Fitting a Helical Minibinder to the MI Domain of CWC22

A protein surface that mixes hydrophobic side chains with charged and polar ones poses a double problem: a binder must cover the former without stranding the latter away from water or a partner. Such was the largely helical site considered here, on the MI domain of the human pre-mRNA-splicing factor CWC22 homolog. All structures and outcomes below were computed, and remain plausible predictions that no experiment has checked.

The target sequence: SFRRTIYLAIQSSLDFEECAHKLLKMEFPESQTKELCNMILDCCAQQRTYEKFFGLLAGRFCMLKKEYMESFEGIFKEQYDTIHRLETNKLRNVAKMFAHLLYTDSLPWSVLECIKL

The starting minibinder, of 92 residues: NLSPAGQMQYLINVIKAAKILTKESTEIVKVIKKKIKAIEDDDDDDGGDEKARKRKRKRYLQFILVMNQQFIVEAKNYVIRETKNYKQKAAN

Each round mutated the best design so far, called the parent.

The predicted outcome of the first round, V66D+M67L, was a loss of binding. Val66, on the binder's second helix, had rested against the target's Arg92, Ala95 and Lys96. Aspartate formed a salt bridge with Arg92 but left the other two, while the binder's Leu67 exchanged target Phe76 for Phe98, Ala99 and Leu102. The ion pair may not have repaid the lost packing, although either mutation could have been responsible.

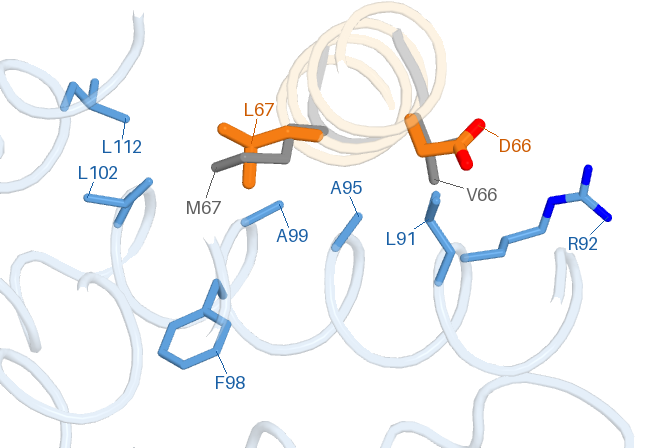
M67L and V66D near target Arg92, Ala95 and Phe98, with old side chains gray, new ones orange and target residues blue. Here and below, any dashes link polar atoms that lie close in one sampled model; a bond that most other predictions lack is treated as absent in the text.

F63L+Y78W seemed to leave predicted affinity far lower. The binder's Phe63 had sat among target Phe76, Tyr80, Ile83, Leu91, Val94 and Ala95, and its Tyr78 had leaned on target Tyr103. The variant could not be placed reliably, so its contacts were unknown. Leucine plausibly underfilled the hydrophobic pocket, but the bulkier tryptophan may also have interfered.

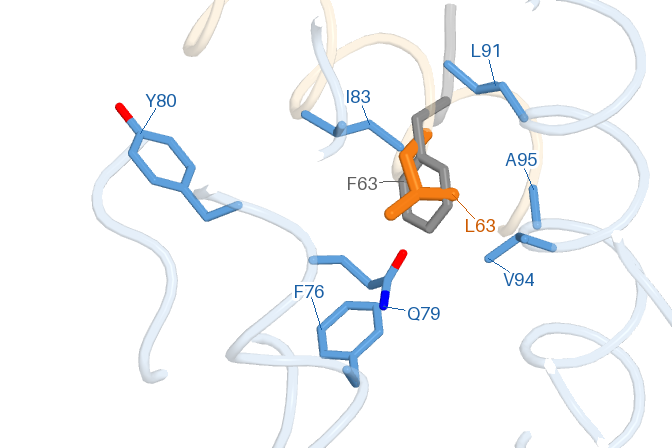
F63L among target Phe76, Tyr80, Ile83, Leu91 and Val94.

The V66A+F71L form was predicted to perform on a par with the parent, which was kept. Alanine reached only Arg92 of the target. Leucine at binder position 71 preserved the ring's contacts with target Ala99 and Trp109 and traded Leu102 for Tyr103. Smaller nonpolar side chains thus appeared tolerable at these two positions.

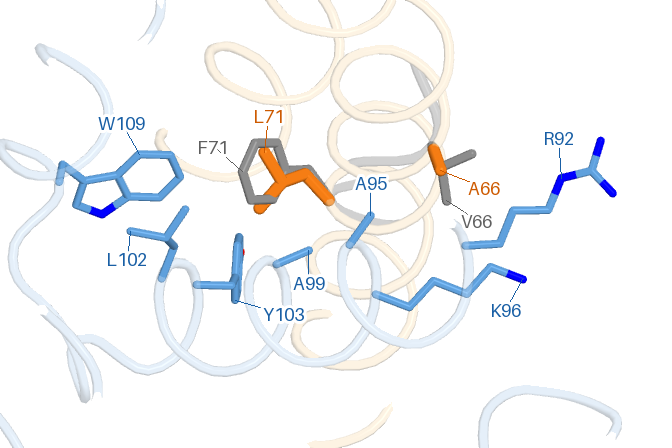
F71L and V66A beside target Arg92, Ala99, Tyr103 and Trp109.

Modeling suggested that, upon I64F+A75W, the binder gained affinity, and this variant became the parent. Ile64 of the binder had touched target Ile115 and Leu117; phenylalanine reached Leu112 as well. Tryptophan, like the alanine before it, met target Tyr103, while the binder's Met67 shifted from target Ala95 toward Leu102 and Leu112. Broader hydrophobic burial was a likely cause, though neither mutation could be credited alone.

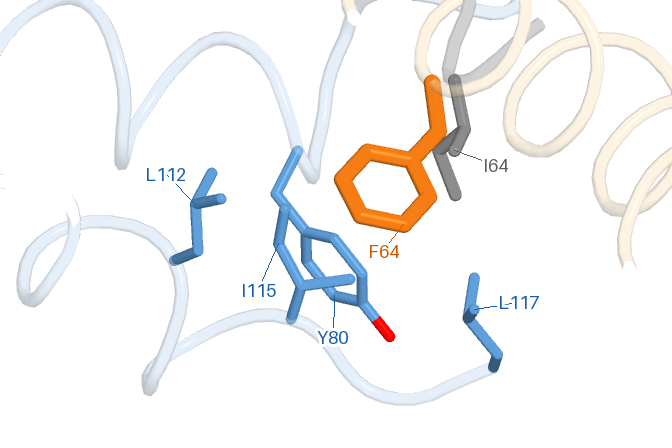
I64F near target Tyr80, Leu112, Ile115 and Leu117.

The computed outcome of L21V+M67L was no real change in binding, and the parent stood. On the binder's first helix, Val21 touched target Trp109, whereas Leu21 had lacked a steady partner. Leu67 held methionine's contacts with target Phe76, Ala99 and Leu102 but lost Leu112. This tolerance cast suspicion on V66D in the first round, although the backgrounds differed.

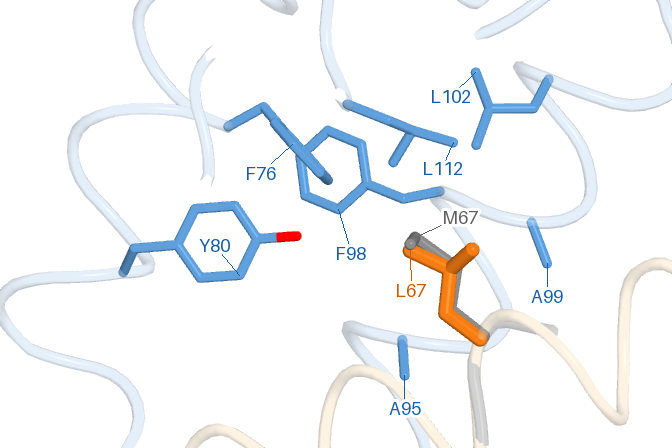
M67L among target Phe76, Ala99, Leu102 and Leu112.

V31I appeared to leave modeled affinity where it was, and was not retained. Neither valine nor isoleucine at this first-helix position made lasting contact with the target, so the added carbon presumably had little to offer the interface.

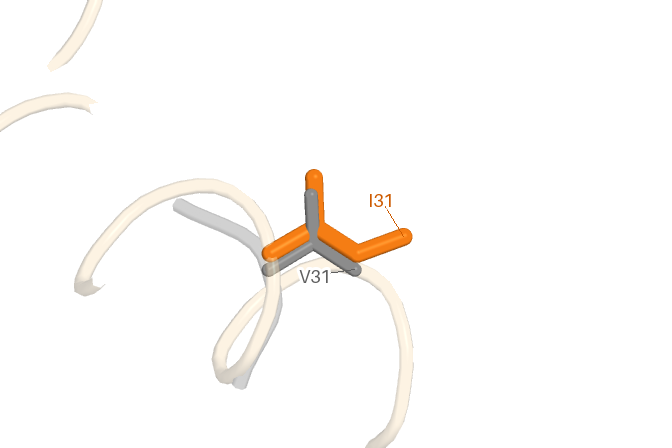
V31I on the binder, with no target residue near enough to be drawn.

The Y60I+E74W form was predicted to perform far worse than the parent. Isoleucine kept the tyrosine's contacts with target Tyr80 and Ile83 but not those with Ile115 and Leu117. Farther along the second helix, Glu74 had hydrogen-bonded to target His100. Tryptophan gave up that bond and touched only target Tyr103, with which the binder's Trp75 lost contact. The missing polar partner and crowding between adjacent tryptophans were both plausible costs.

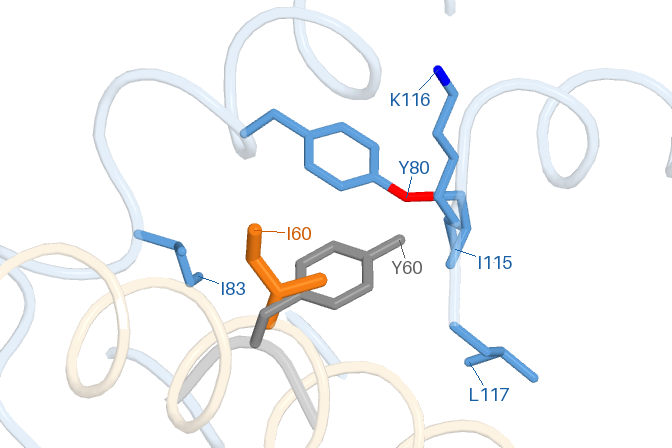
Y60I near target Tyr80, Ile83, Ile115 and Leu117.

Modeling suggested that, upon Y60Q, the binder gained a little affinity, and the mutation was carried forward. Like isoleucine, glutamine lay against target Tyr80 and Ile83, but it also hydrogen-bonded to the Tyr80 backbone. The binder's Lys35 and Lys56 gained bonds to the backbone of target Leu117 and Asp81, respectively. The ring at position 60 therefore seemed dispensable, which pointed toward E74W in the preceding round without clearing isoleucine, whose side chain cannot hydrogen-bond.

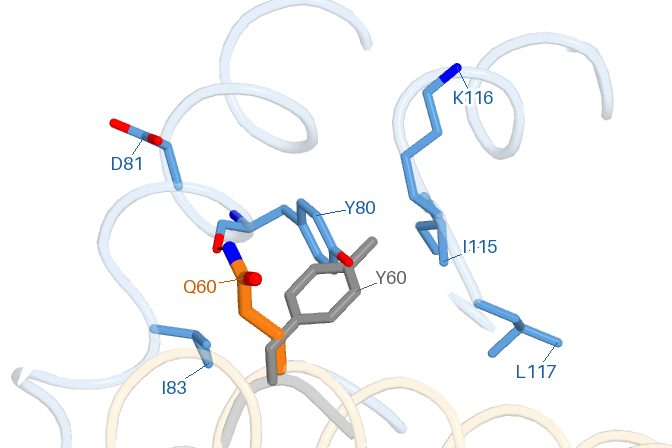
Y60Q beside target Tyr80, Asp81 and Ile83.

The predicted outcome of V66F was a slight loss of binding. Phenylalanine stayed in touch with target Arg92 but met Thr88 and Leu91 in place of Ala95 and Lys96, and the binder's Tyr78 parted from target Tyr103. The ring was probably too large to sit where valine had, and valine was kept.

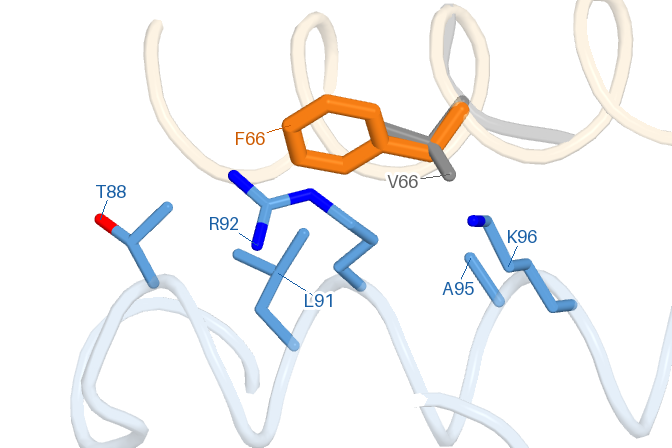
V66F near target Thr88, Leu91, Arg92, Ala95 and Lys96.

A17K+L21V seemed to leave predicted affinity higher, and both mutations entered the parent. Neither first-helix position touched the target steadily before or after, so the contacts did not explain the gain. An effect on the binder's own fold was conceivable.

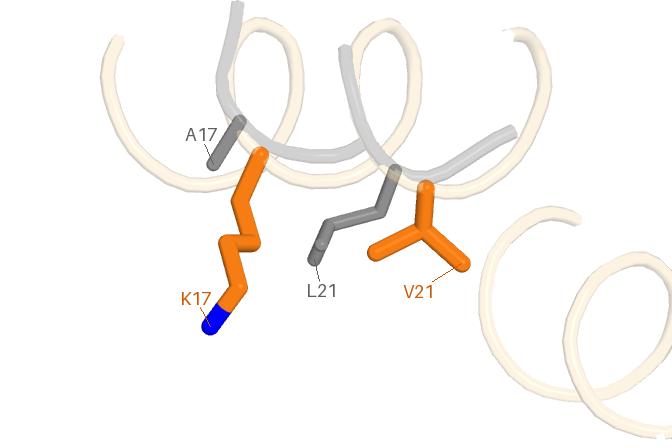
A17K and L21V on the binder, with no target residue close enough to appear.

In the model, the Y78M form performed about as well as the parent and was not adopted. Methionine lay against target Tyr103 as tyrosine had, suggesting that this contact called for nonpolar surface more than for an aromatic ring.

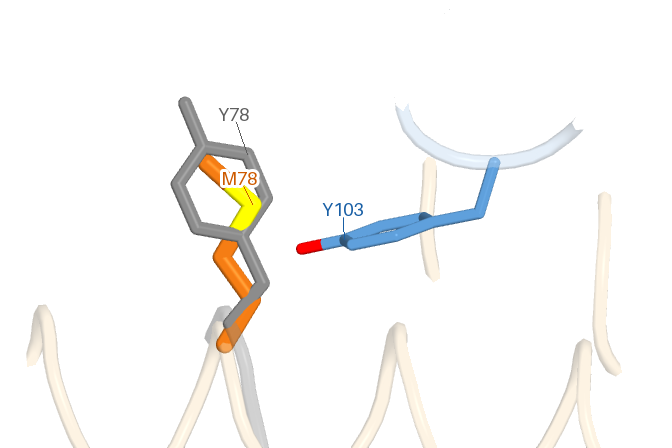
Y78M beside target Tyr103.

Modeling suggested that, upon F64I+W75A, the binder retained its affinity; the parent was unchanged. Isoleucine touched target Tyr80 instead of Leu112 while keeping Ile115 and Leu117, and alanine still met Tyr103. Undoing a previously favorable pair thus carried no clear cost. The binder's Lys17 may have compensated, for it now lay against target Tyr103, hydrogen-bonded to its backbone and formed a salt bridge with target Asp105. The worth of a mutation evidently depended on its background.

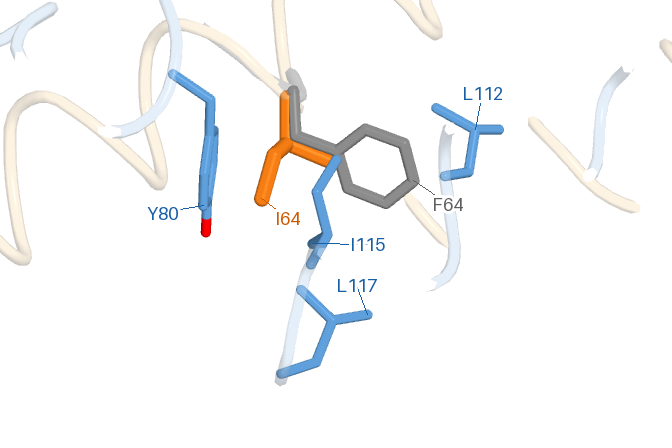
F64I, from F64I+W75A, near target Tyr80, Leu112, Ile115 and Leu117.

The computed outcome of F64I alone was no real change in binding, so phenylalanine stayed. With the binder's Trp75 in place, isoleucine touched target Tyr80 and Ile115 and gave up Leu112 and Leu117. In this background, an aliphatic side chain apparently served as well as an aromatic one.

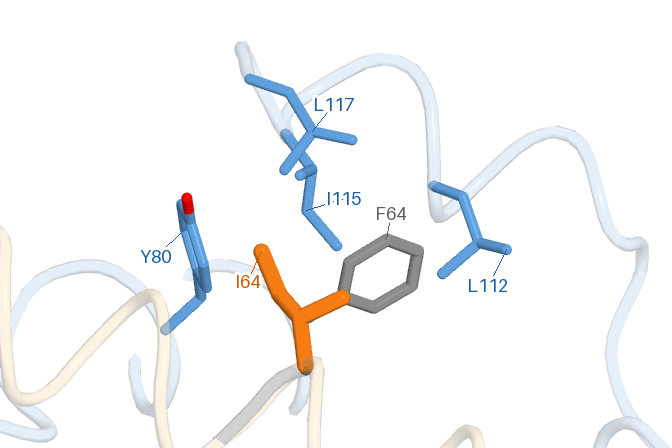
The single mutation F64I near target Tyr80, Leu112, Ile115 and Leu117.

R59E+F64M appeared to leave predicted affinity about where it was, and was not kept. The binder's Arg59, on the second helix, had hydrogen-bonded to target Thr88 and the Leu86 backbone. Glutamate lost those bonds and the contact with target Ile83, but still lay against His84 and Leu91. Methionine met target Tyr80, Leu112 and Ile115, and the binder's Met67 regained target Leu102 and Leu112. Either the arginine's bonds contributed little or the rearranged packing offset their loss.

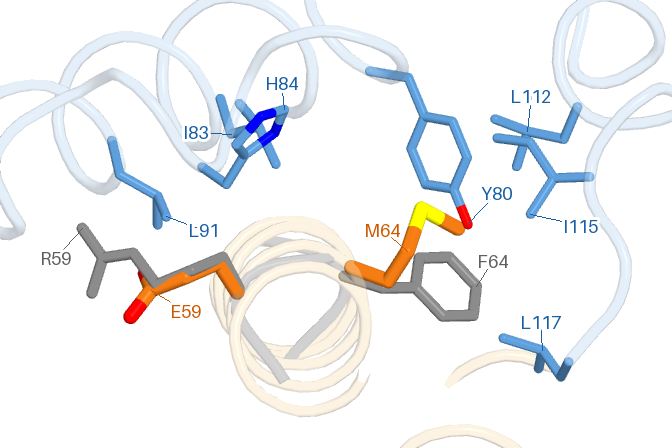
R59E and F64M near target Tyr80, His84, Leu91, Leu112 and Ile115.

The best design overall carried A17K+L21V+Y60Q+I64F+A75W. It was predicted to bind far better than the starting design, and its interface was modeled with confidence.

Its sequence: NLSPAGQMQYLINVIKKAKIVTKESTEIVKVIKKKIKAIEDDDDDDGGDEKARKRKRKRQLQFFLVMNQQFIVEWKNYVIRETKNYKQKAAN

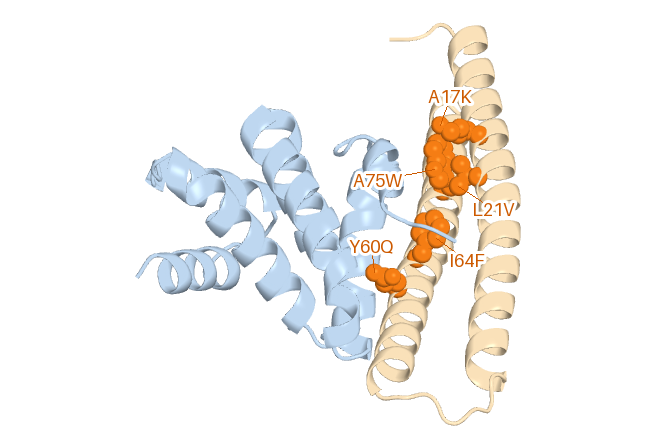
The whole final complex, with the target pale blue, the binder pale orange and side chains that differ from the start as orange spheres.

Taken together, the predictions favored a binder whose second helix laid a hydrophobic stripe along the target. Its core was Phe63, in the pocket lined by target Phe76, Tyr80, Ile83 and Leu91, supported by a small nonpolar residue at binder position 66. Other binder positions were more permissive: phenylalanine, isoleucine or methionine at 64, methionine or leucine at 67, phenylalanine or leucine at 71, and tyrosine or methionine at 78. Tryptophan at 75 faced target Tyr103, though alanine sufficed in a variant bearing Lys17.

Around the stripe, the predictions favored glutamine at 60 for the target's Tyr80 backbone and glutamate at 74 for its His100, along with the Lys17 and Val21 pair on the binder's first helix. They weighed slightly against phenylalanine at 66, plainly against V66D+M67L, and heavily against F63L+Y78W and Y60I+E74W, pairs whose changes included shrinking the pocket's occupant and removing the partner of target His100.